Researcher: Which surface does our minibinder cover on its target, a tetratricopeptide repeat protein from Nitrospirota?

The target sequence is: MIRHSPISQAATLGIACLLLGLSGCAADPYQQRADVVKSHVESFYDSLKTDRVESALHANHKIEAMATEMGESIRKRMQQPGMNQPDQEWALLKTTNETAAENWMALARYFTVKKQYDQARTTYQRVISTYRSTNNGSYADQATRGLKDLEMLTPAPSK

The starting binder is: MVDFDDPAEYRRFGERLFEAVENGEPVAAALGLSEEEYEQGLWVLRQLYPDQTDEEYERRLGRPA

Modelled complex:
Amino acid sequence: MIRHSPISQAATLGIACLLLGLSGCAADPYQQRADVVKSHVESFYDSLKTDRVESALHANHKIEAMATEMGESIRKRMQQPGMNQPDQEWALLKTTNETAAENWMALARYFTVKKQYDQARTTYQRVISTYRSTNNGSYADQATRGLKDLEMLTPAPSK
Amino acid sequence: MVDFDDPAEYRRFGERLFEAVENGEPVAAALGLSEEEYEQGLWVLRQLYPDQTDEEYERRLGRPA
């Protein structure tokens, strides 16, 4: 059974076991993982809203751990002859890593607003070292620009 | 050129890259990767083999001609 968003689609369907008995009767494992990532993103931003930096760090580390597990799962499946690799797992891996990088960028900006510049710098450096190639390097480029902006806010100290 | 926003094309790119790596082949030369595809290849390697250095990823992938 698929419930999409709006009103007109609510009028058409209604069965728990839908298209195929295998797929319709079991929860979609990729959607479940995507929902877990979304819940960690919500926890991350809720934590920042209440200035709980350690909780925000924990939430994004969980997202990173999930990405690592997805990559290992994909590799192990490809090593087994005849194992199918669904497109959704590759897409989920990609978006999960992009999400983690985006959250690190948000954390660096949070530290900048709070004038915690050493922590902002460290966070930008993390993006550069860990997410250099993510999304064709766009996050690493953004983090590099963030580091340059921090230098303008915090000129080199007198010797 | 691979459409990395299409999940099926992205999966096939990852599978070809994995196969070339497991066979010990320089992937960029074997697959004819463009510069953009090379950067995506580095990203895929980091996901599949997370414990390598950047130098090791570049060596495994090889440079486009």
């Amino acid at each position: 059974m698929i419930r999409h968003s709006p009103i007109s689609q609510a009028a058409t369907l209604g069965i728990a076991c839908l298209l195929l008995g295998l797929s319709g009767c079991a929860a979609d494992p990729y959607q479940q993982r995507a929902d877990v990532v979304k819940s960690h993103v919500e926890s991350f931003y809720d934590s920042l809203k209440t200035d709980r930096v350690e909780s925000a760090l924990h939430a994004n580390h969980k997202i990173e751990a999930m990405a690592t597990e997805m990559g290992e799962s994909i590799r192990k499946r490809m090593q087994q002859p005849g194992m199918n690799q669904p497109d959704q797992e590759w897409a989920l891996l990609k978006t999960t890593n992009e999400t983690a990088a985006e959250n690190w960028m948000a954390l660096a900006r949070y530290f900048t607003v709070k004038k915690q510049y050493d922590q902002a710098r460290t966070t930008y450096q993390r993006v550069i070292s860990t997410y250099r190639s993510t999304n064709n390097g766009s996050y690493a480029d953004q983090a590099t620009r963030g580091l340059k902006d921090l230098e303008m806010l915090t000129p080199a100290p007198s010797k | 050129m691979v459409d990395f926003d299409d999940p099926a094309e992205y999966r096939r790119f990852g599978e070809r890259l994995f196969e070339a790596v497991e066979n010990g082949e320089p992937v960029a030369a074997a697959l004819g990767l463009s510069e953009e595809e090379y950067e995506q290849g580095l990203w895929v390697l980091r996901q599949l083999y997370p414990d390598q250095t950047d130098e090791e990823y570049e060596r495994r992938l090889g440079r486009p001609a």

Modeller: It covers a mostly helical surface where the target's Ile74, Met78, Trp90 and Leu93 lie among charged and polar residues such as Arg75, Asp87, Lys94 and Asn97. The binder meets it mainly through helices 1 and 3. Structures and outcomes alike are computed rather than measured, with each change judged from a prediction of the interface.

Researcher: The first trial makes Gly41Ala and Asp51Gly in the binder. What happens?

Modeller: The calculation strongly favors the pair, and this becomes the parent sequence, the design that new changes are made on and compared with. Neither position, 41 in helix 3 or 51 in the following loop, keeps a steady contact with the target before or after. Alanine suits a helix better than glycine, and glycine lets a loop turn more freely, so the benefit may lie in the binder's own fold.

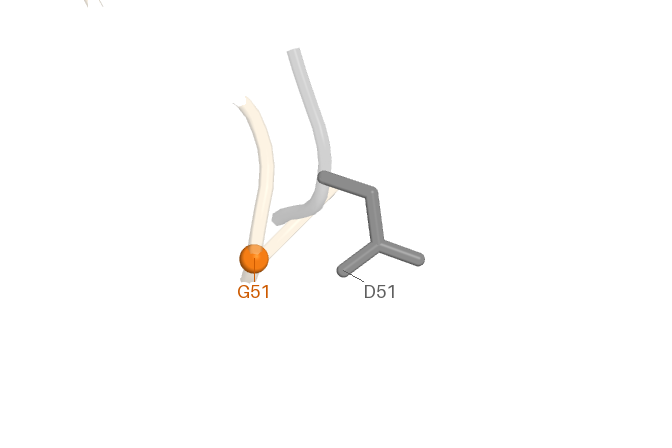
Asp51Gly, with the old side chain gray and the new one orange; target residues, blue in these close-ups, are too distant to appear. Dashes in these pictures mark polar contacts in a single prediction; the discussion ignores those that don't recur across predictions.

Researcher: How about Arg46Gln with Leu48Ile?

Modeller: Predicted affinity falls sharply, and the binder no longer has a reliable placement. In the parent sequence, Arg46 in helix 3 hydrogen-bonds to the backbone of the target's Ser129, though it sits near the like-charged Arg132. Leu48 nestles against the target's Ile74, Met78 and Trp90, and makes a backbone hydrogen bond to Arg75. Isoleucine branches closer to the backbone and may fit that patch poorly, while glutamine has less reach than arginine. Either could be responsible.

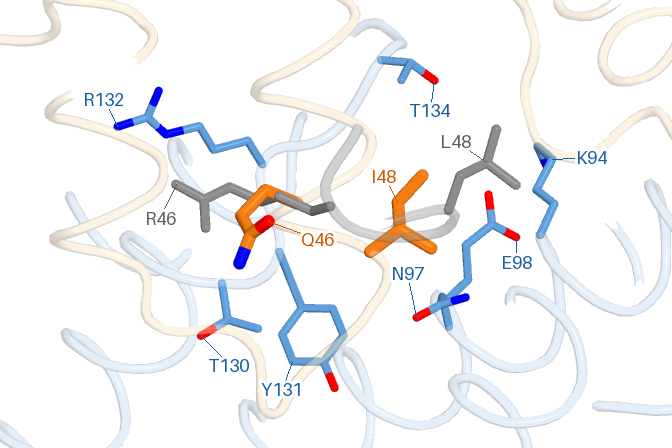
Leu48Ile and Arg46Gln laid onto the earlier pose, with target residues including Lys94, Asn97, Tyr131 and Arg132.

Researcher: And Gly51Asp with Thr53Ser?

Modeller: The modelled interface is essentially unchanged, so the parent sequence stays. Both loop positions remain without a steady partner on the target. Since restoring Asp51 costs nothing evident, Ala41 probably supplied the earlier gain, unless Ser53 is masking a loss.

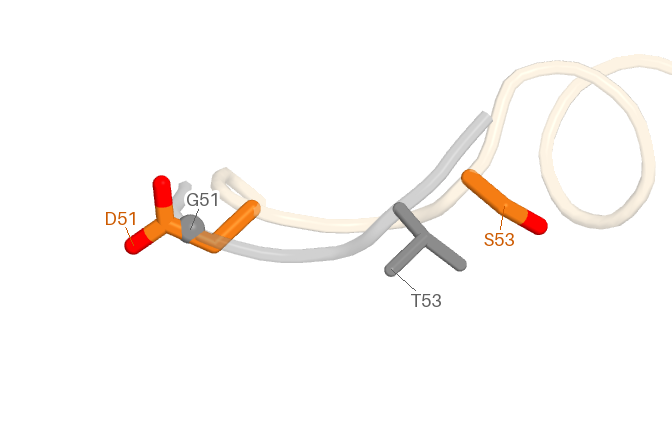
Gly51Asp and Thr53Ser, with no target residue near enough to draw.

Researcher: What do Arg46Tyr and Leu48Asp do?

Modeller: They are predicted to destabilize the complex severely, leaving no trustworthy pose from which to read new contacts. Aspartate would put a charge where leucine meets the target's hydrophobic Ile74, Met78 and Trp90, and tyrosine is unlikely to reproduce arginine's bond to Ser129. As before, both binder positions change together, so their effects cannot be separated.

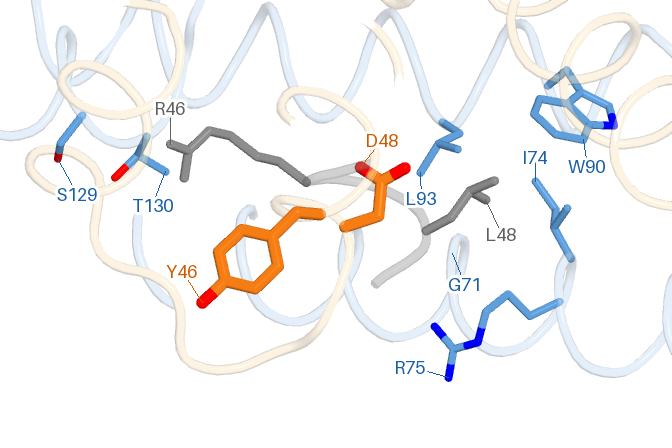
Leu48Asp and Arg46Tyr laid onto the earlier pose, with target residues including Ile74, Arg75, Trp90 and Ser129.

Researcher: What about Tyr49Phe alone?

Modeller: It is strongly disfavored by the calculation. This loop residue, just past helix 3, rests against the target's Arg75 with either ring, so the contacts do not explain the drop. Only the hydroxyl is removed, which suggests that it matters, perhaps in holding the binder's loop in shape.

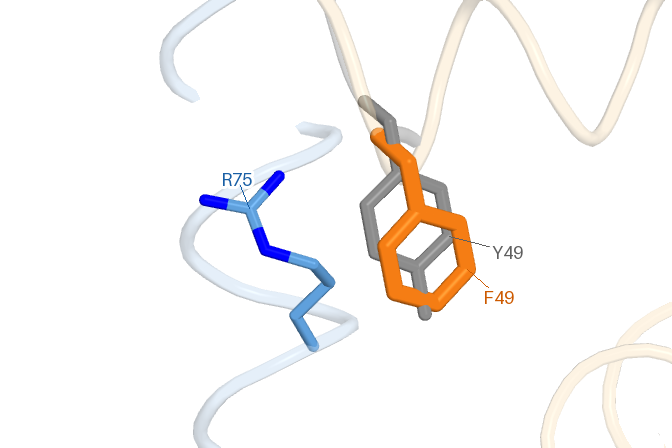
Tyr49Phe beside the target's Arg75.

Researcher: How does Val27Ile fare?

Modeller: Predicted affinity rises, and Ile27 joins the parent sequence. Neither side chain at this position in helix 2 steadily touches the target. The extra carbon may fill space within the binder and support the helices that do.

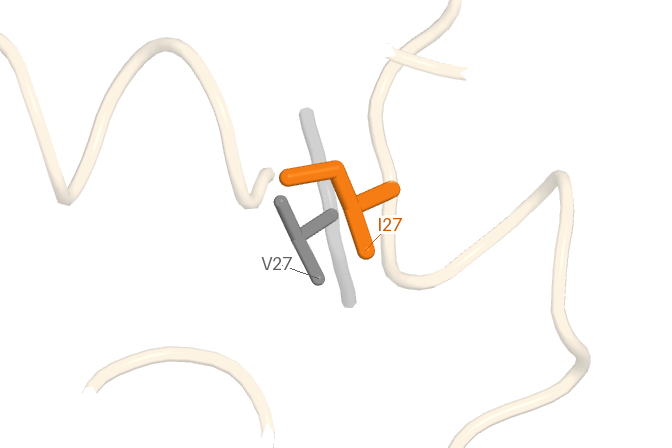
Val27Ile, with no target residue within drawing range.

Researcher: And Leu61Met?

Modeller: The modelled interface deteriorates. Position 61, in helix 4, has no lasting target contact either way. Elsewhere, the binder's Gln47 loses its hydrogen bond to the target's Asn97 and merely leans on it, while the binder's Asp5 moves away from the like-charged Glu98. A flexible methionine may support helix 3 differently, an indirect effect.

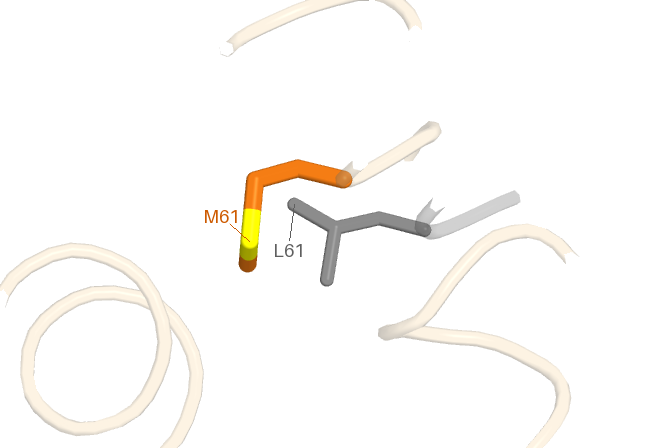
Leu61Met, with no target residue nearby.

Researcher: What comes of Arg11Leu with Glu39Pro?

Modeller: The calculation disfavors them by a wide margin. Arg11, in helix 1, lies against the target's Gln85 and Trp90 and forms a salt bridge with Asp87. Leucine touches those same residues but cannot pair with the charge. In helix 3, Glu39 only grazes the target's Thr134, whereas proline gains a backbone hydrogen bond to Ser133, and the binder's Val44 now meets Trp90. The lost salt bridge plausibly outweighs these gains, though proline may also strain the helix.

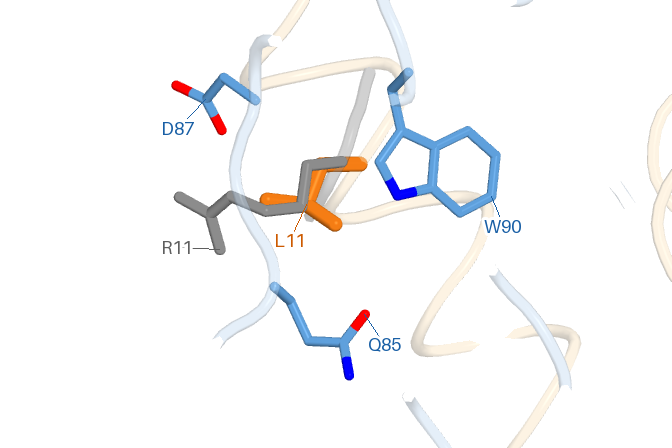
Arg11Leu with the target's Gln85, Asp87 and Trp90.

Researcher: What does Leu61Phe give?

Modeller: Predicted affinity falls. Phenylalanine makes no steady target contact, and the binder's Gln47 again trades its hydrogen bond to the target's Asn97 for simple contact. With both a flexible and an aromatic replacement doing this, leucine's shape seems to suit the binder's own packing.

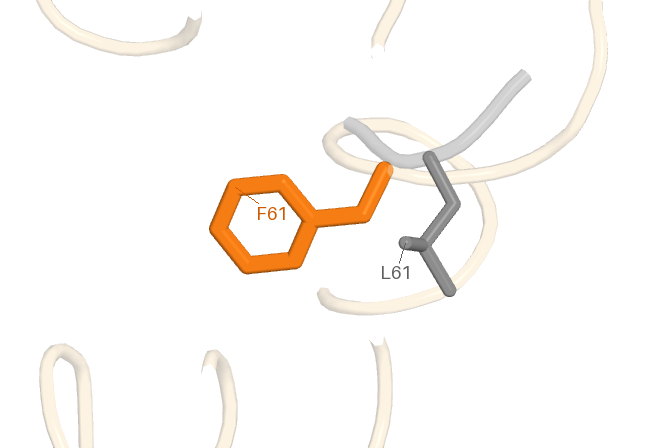
Leu61Phe, with the old binder laid onto the new pose and no target residue close enough to show.

Researcher: How do Phe18Val and Glu39Val turn out?

Modeller: The modelled interface deteriorates badly, and the binder shifts position. Phe18, in helix 1, spans the target's Arg75, Met78 and Gln79, but valine reaches only Met78. Val39 settles against the target's Thr134, and the binder's Arg11, Glu15 and Gln47 add contacts. However, its Phe4 leaves the target's Lys94, and its Leu48 leaves Met78. Losing the broad ring is a plausible cause, though it is not isolated here.

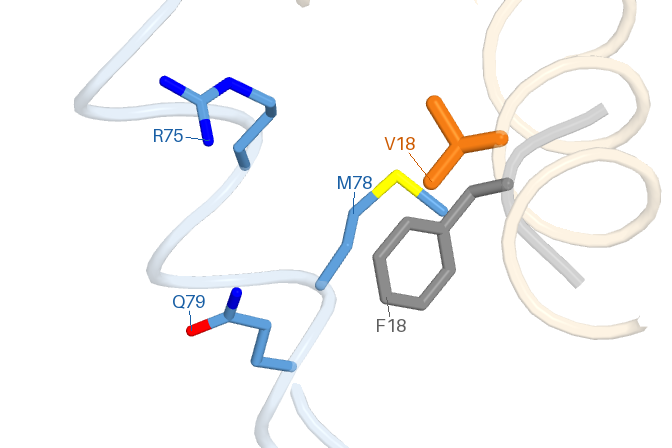
Phe18Val with the target's Arg75, Met78 and Gln79.

Researcher: And Asp5Arg with Phe18Met?

Modeller: This pair is predicted to destabilize the complex greatly. Asp5, in the loop before helix 1, forms a salt bridge with the target's Lys94, albeit near the like-charged Glu98, whereas arginine finds no steady partner. Met18 keeps the target's Arg75 and Met78 but exchanges Gln79 for Ile74 and Trp90. The binder's Phe4 and Leu48 again lose Lys94 and Met78, respectively. Both the charge reversal and the replacement of a flat ring by a flexible chain could contribute.

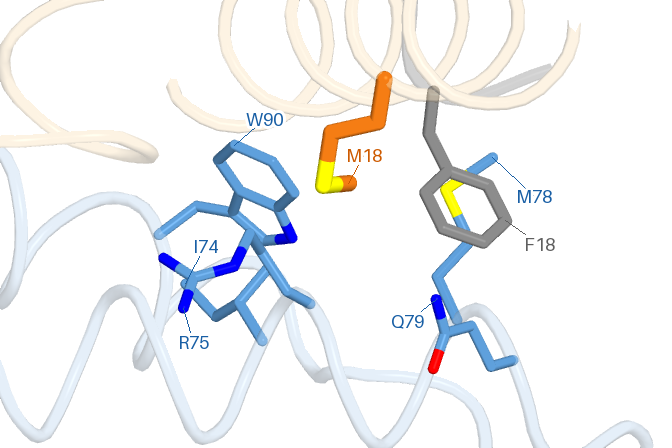
Phe18Met with the target's Ile74, Arg75, Met78, Gln79 and Trp90.

Researcher: What about Phe4Glu with Arg11Met?

Modeller: Predicted affinity drops steeply, and no dependable pose emerges. Phe4, in the opening loop, had rested on the target's Lys94. Glutamate might in principle pair with that lysine, but it offers no ring to cover its hydrocarbon stem. Methionine keeps much of Arg11's length without the charge that pairs with the target's Asp87. Either loss could matter.

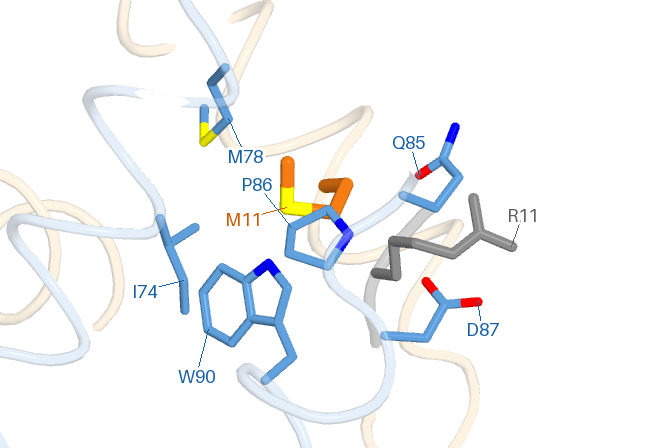
Arg11Met with target residues including Gln85, Asp87 and Trp90.

Researcher: How do Val2Asn and Phe4Leu compare?

Modeller: They are heavily disfavored by the calculation. The binder's Val2 only brushes the target's Asn135, and asparagine has no steady contact. Leu4 scarcely reaches the target's Lys94, although the binder's Gln47 gains contact with Asn97. Since Val2 touches so little, I suspect the lost ring, which would also fit the Phe4Glu result.

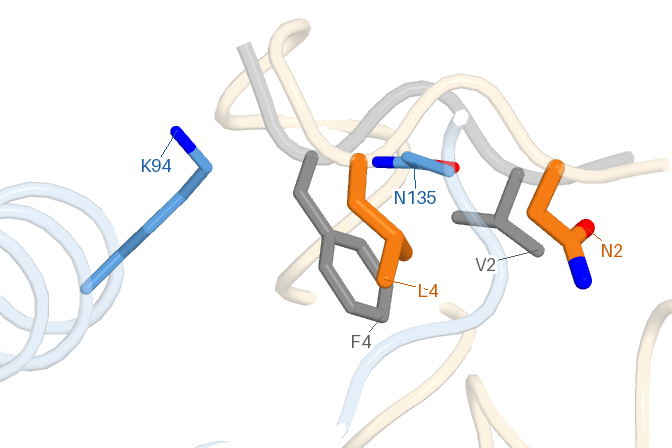
Phe4Leu and Val2Asn with the target's Lys94 and Asn135.

Researcher: What happens with Pro7Phe and Phe18Tyr?

Modeller: The modelled interface deteriorates markedly. In helix 1, Phe7 touches the target's Asp87 and Ala91, as proline did. Tyr18 keeps Arg75 and Met78 but loses Gln79. The binder's Gln47 also loses its hydrogen bond to the target's Asn97, and its Leu48 parts from Met78. That last loss accompanies every replacement of Phe18, suggesting that phenylalanine's exact shape helps seat Leu48, though the added bulk at position 7 may also hurt.

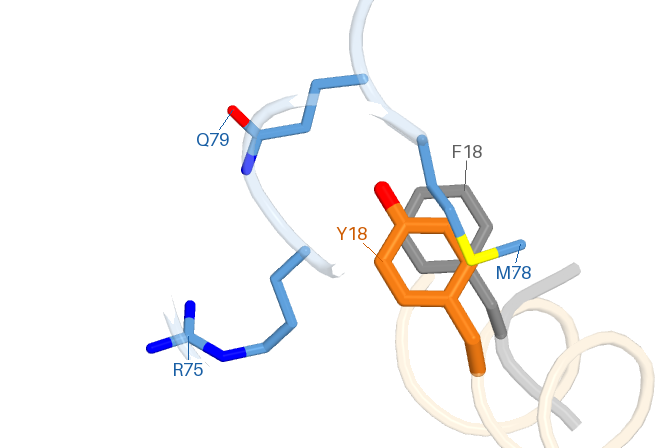
Phe18Tyr with the target's Arg75, Met78 and Gln79.

Researcher: And Tyr10Leu with Leu17Ile?

Modeller: These are predicted to stabilize the complex, and both enter the parent sequence. In helix 1, Leu10 keeps tyrosine's contacts with the target's Trp90 and Lys94, while position 17 has no steady target contact either way. The binder's Trp43 leaves the target's Tyr131 and settles on Leu93 and Lys94. The smaller leucine may make room for it, but Ile17 could contribute from within the fold.

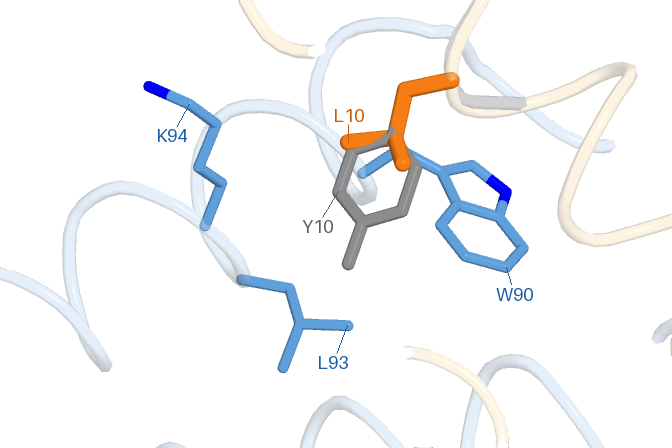
Tyr10Leu with the target's Trp90, Leu93 and Lys94.

Researcher: What do Ala8Glu and Glu22His do?

Modeller: Predicted affinity holds about level, so neither is kept. Both are in helix 1. Ala8 only skims the target's Asp87, and glutamate brings a like charge near it, while the binder's Arg11 gains packing there. His22 loses glutamate's faint contact with the target's Gln79. These peripheral positions seem tolerant, unless their effects cancel.

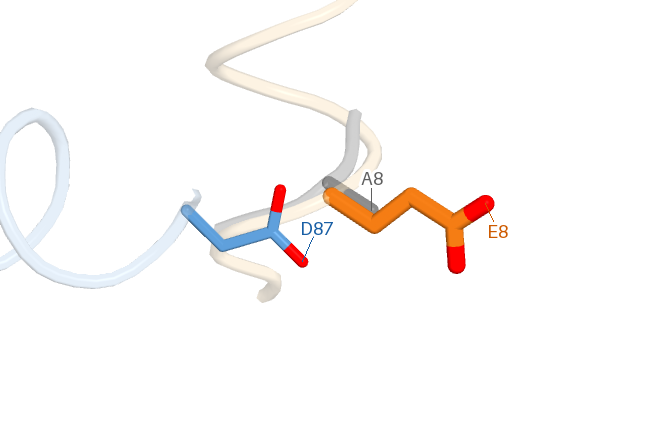
Ala8Glu beside the target's Asp87.

Researcher: Which design is best overall?

Modeller: It is the one carrying Tyr10Leu, Leu17Ile, Val27Ile, Gly41Ala and Asp51Gly. The calculation favors it strongly over the start and is confident in its interface.

Its sequence is: MVDFDDPAELRRFGERIFEAVENGEPIAAALGLSEEEYEQALWVLRQLYPGQTDEEYERRLGRPA

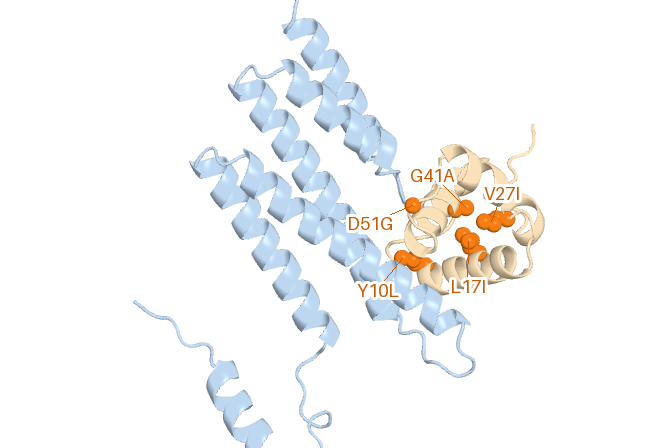
The final complex, with the target pale blue, the binder pale orange and side chains that differ from the start as orange spheres.

Researcher: So what does this target want from a binder?

Modeller: The predictions favor hydrophobic side chains of particular shapes: Leu48 against the target's Ile74, Met78 and Trp90, Phe18 across Arg75, Met78 and Gln79, and Leu10 and Trp43 around Trp90, Leu93 and Lys94. They also favor Phe4 on the target's Lys94 and Tyr49, with its hydroxyl, beside Arg75. Around these, the binder's Arg11 pairs with Asp87, Asp5 pairs with Lys94, and Gln47 hydrogen-bonds to Asn97. Many of these preferences are inferred from paired changes, so their individual weights are uncertain.

The predictions argue against removing those salt bridges, replacing the rings at 4, 18 or 49, or altering Arg46 and Leu48 together. Away from the target, they favor keeping Leu61 and making modest changes that may firm up the binder's fold, such as Ile27 and probably Ala41.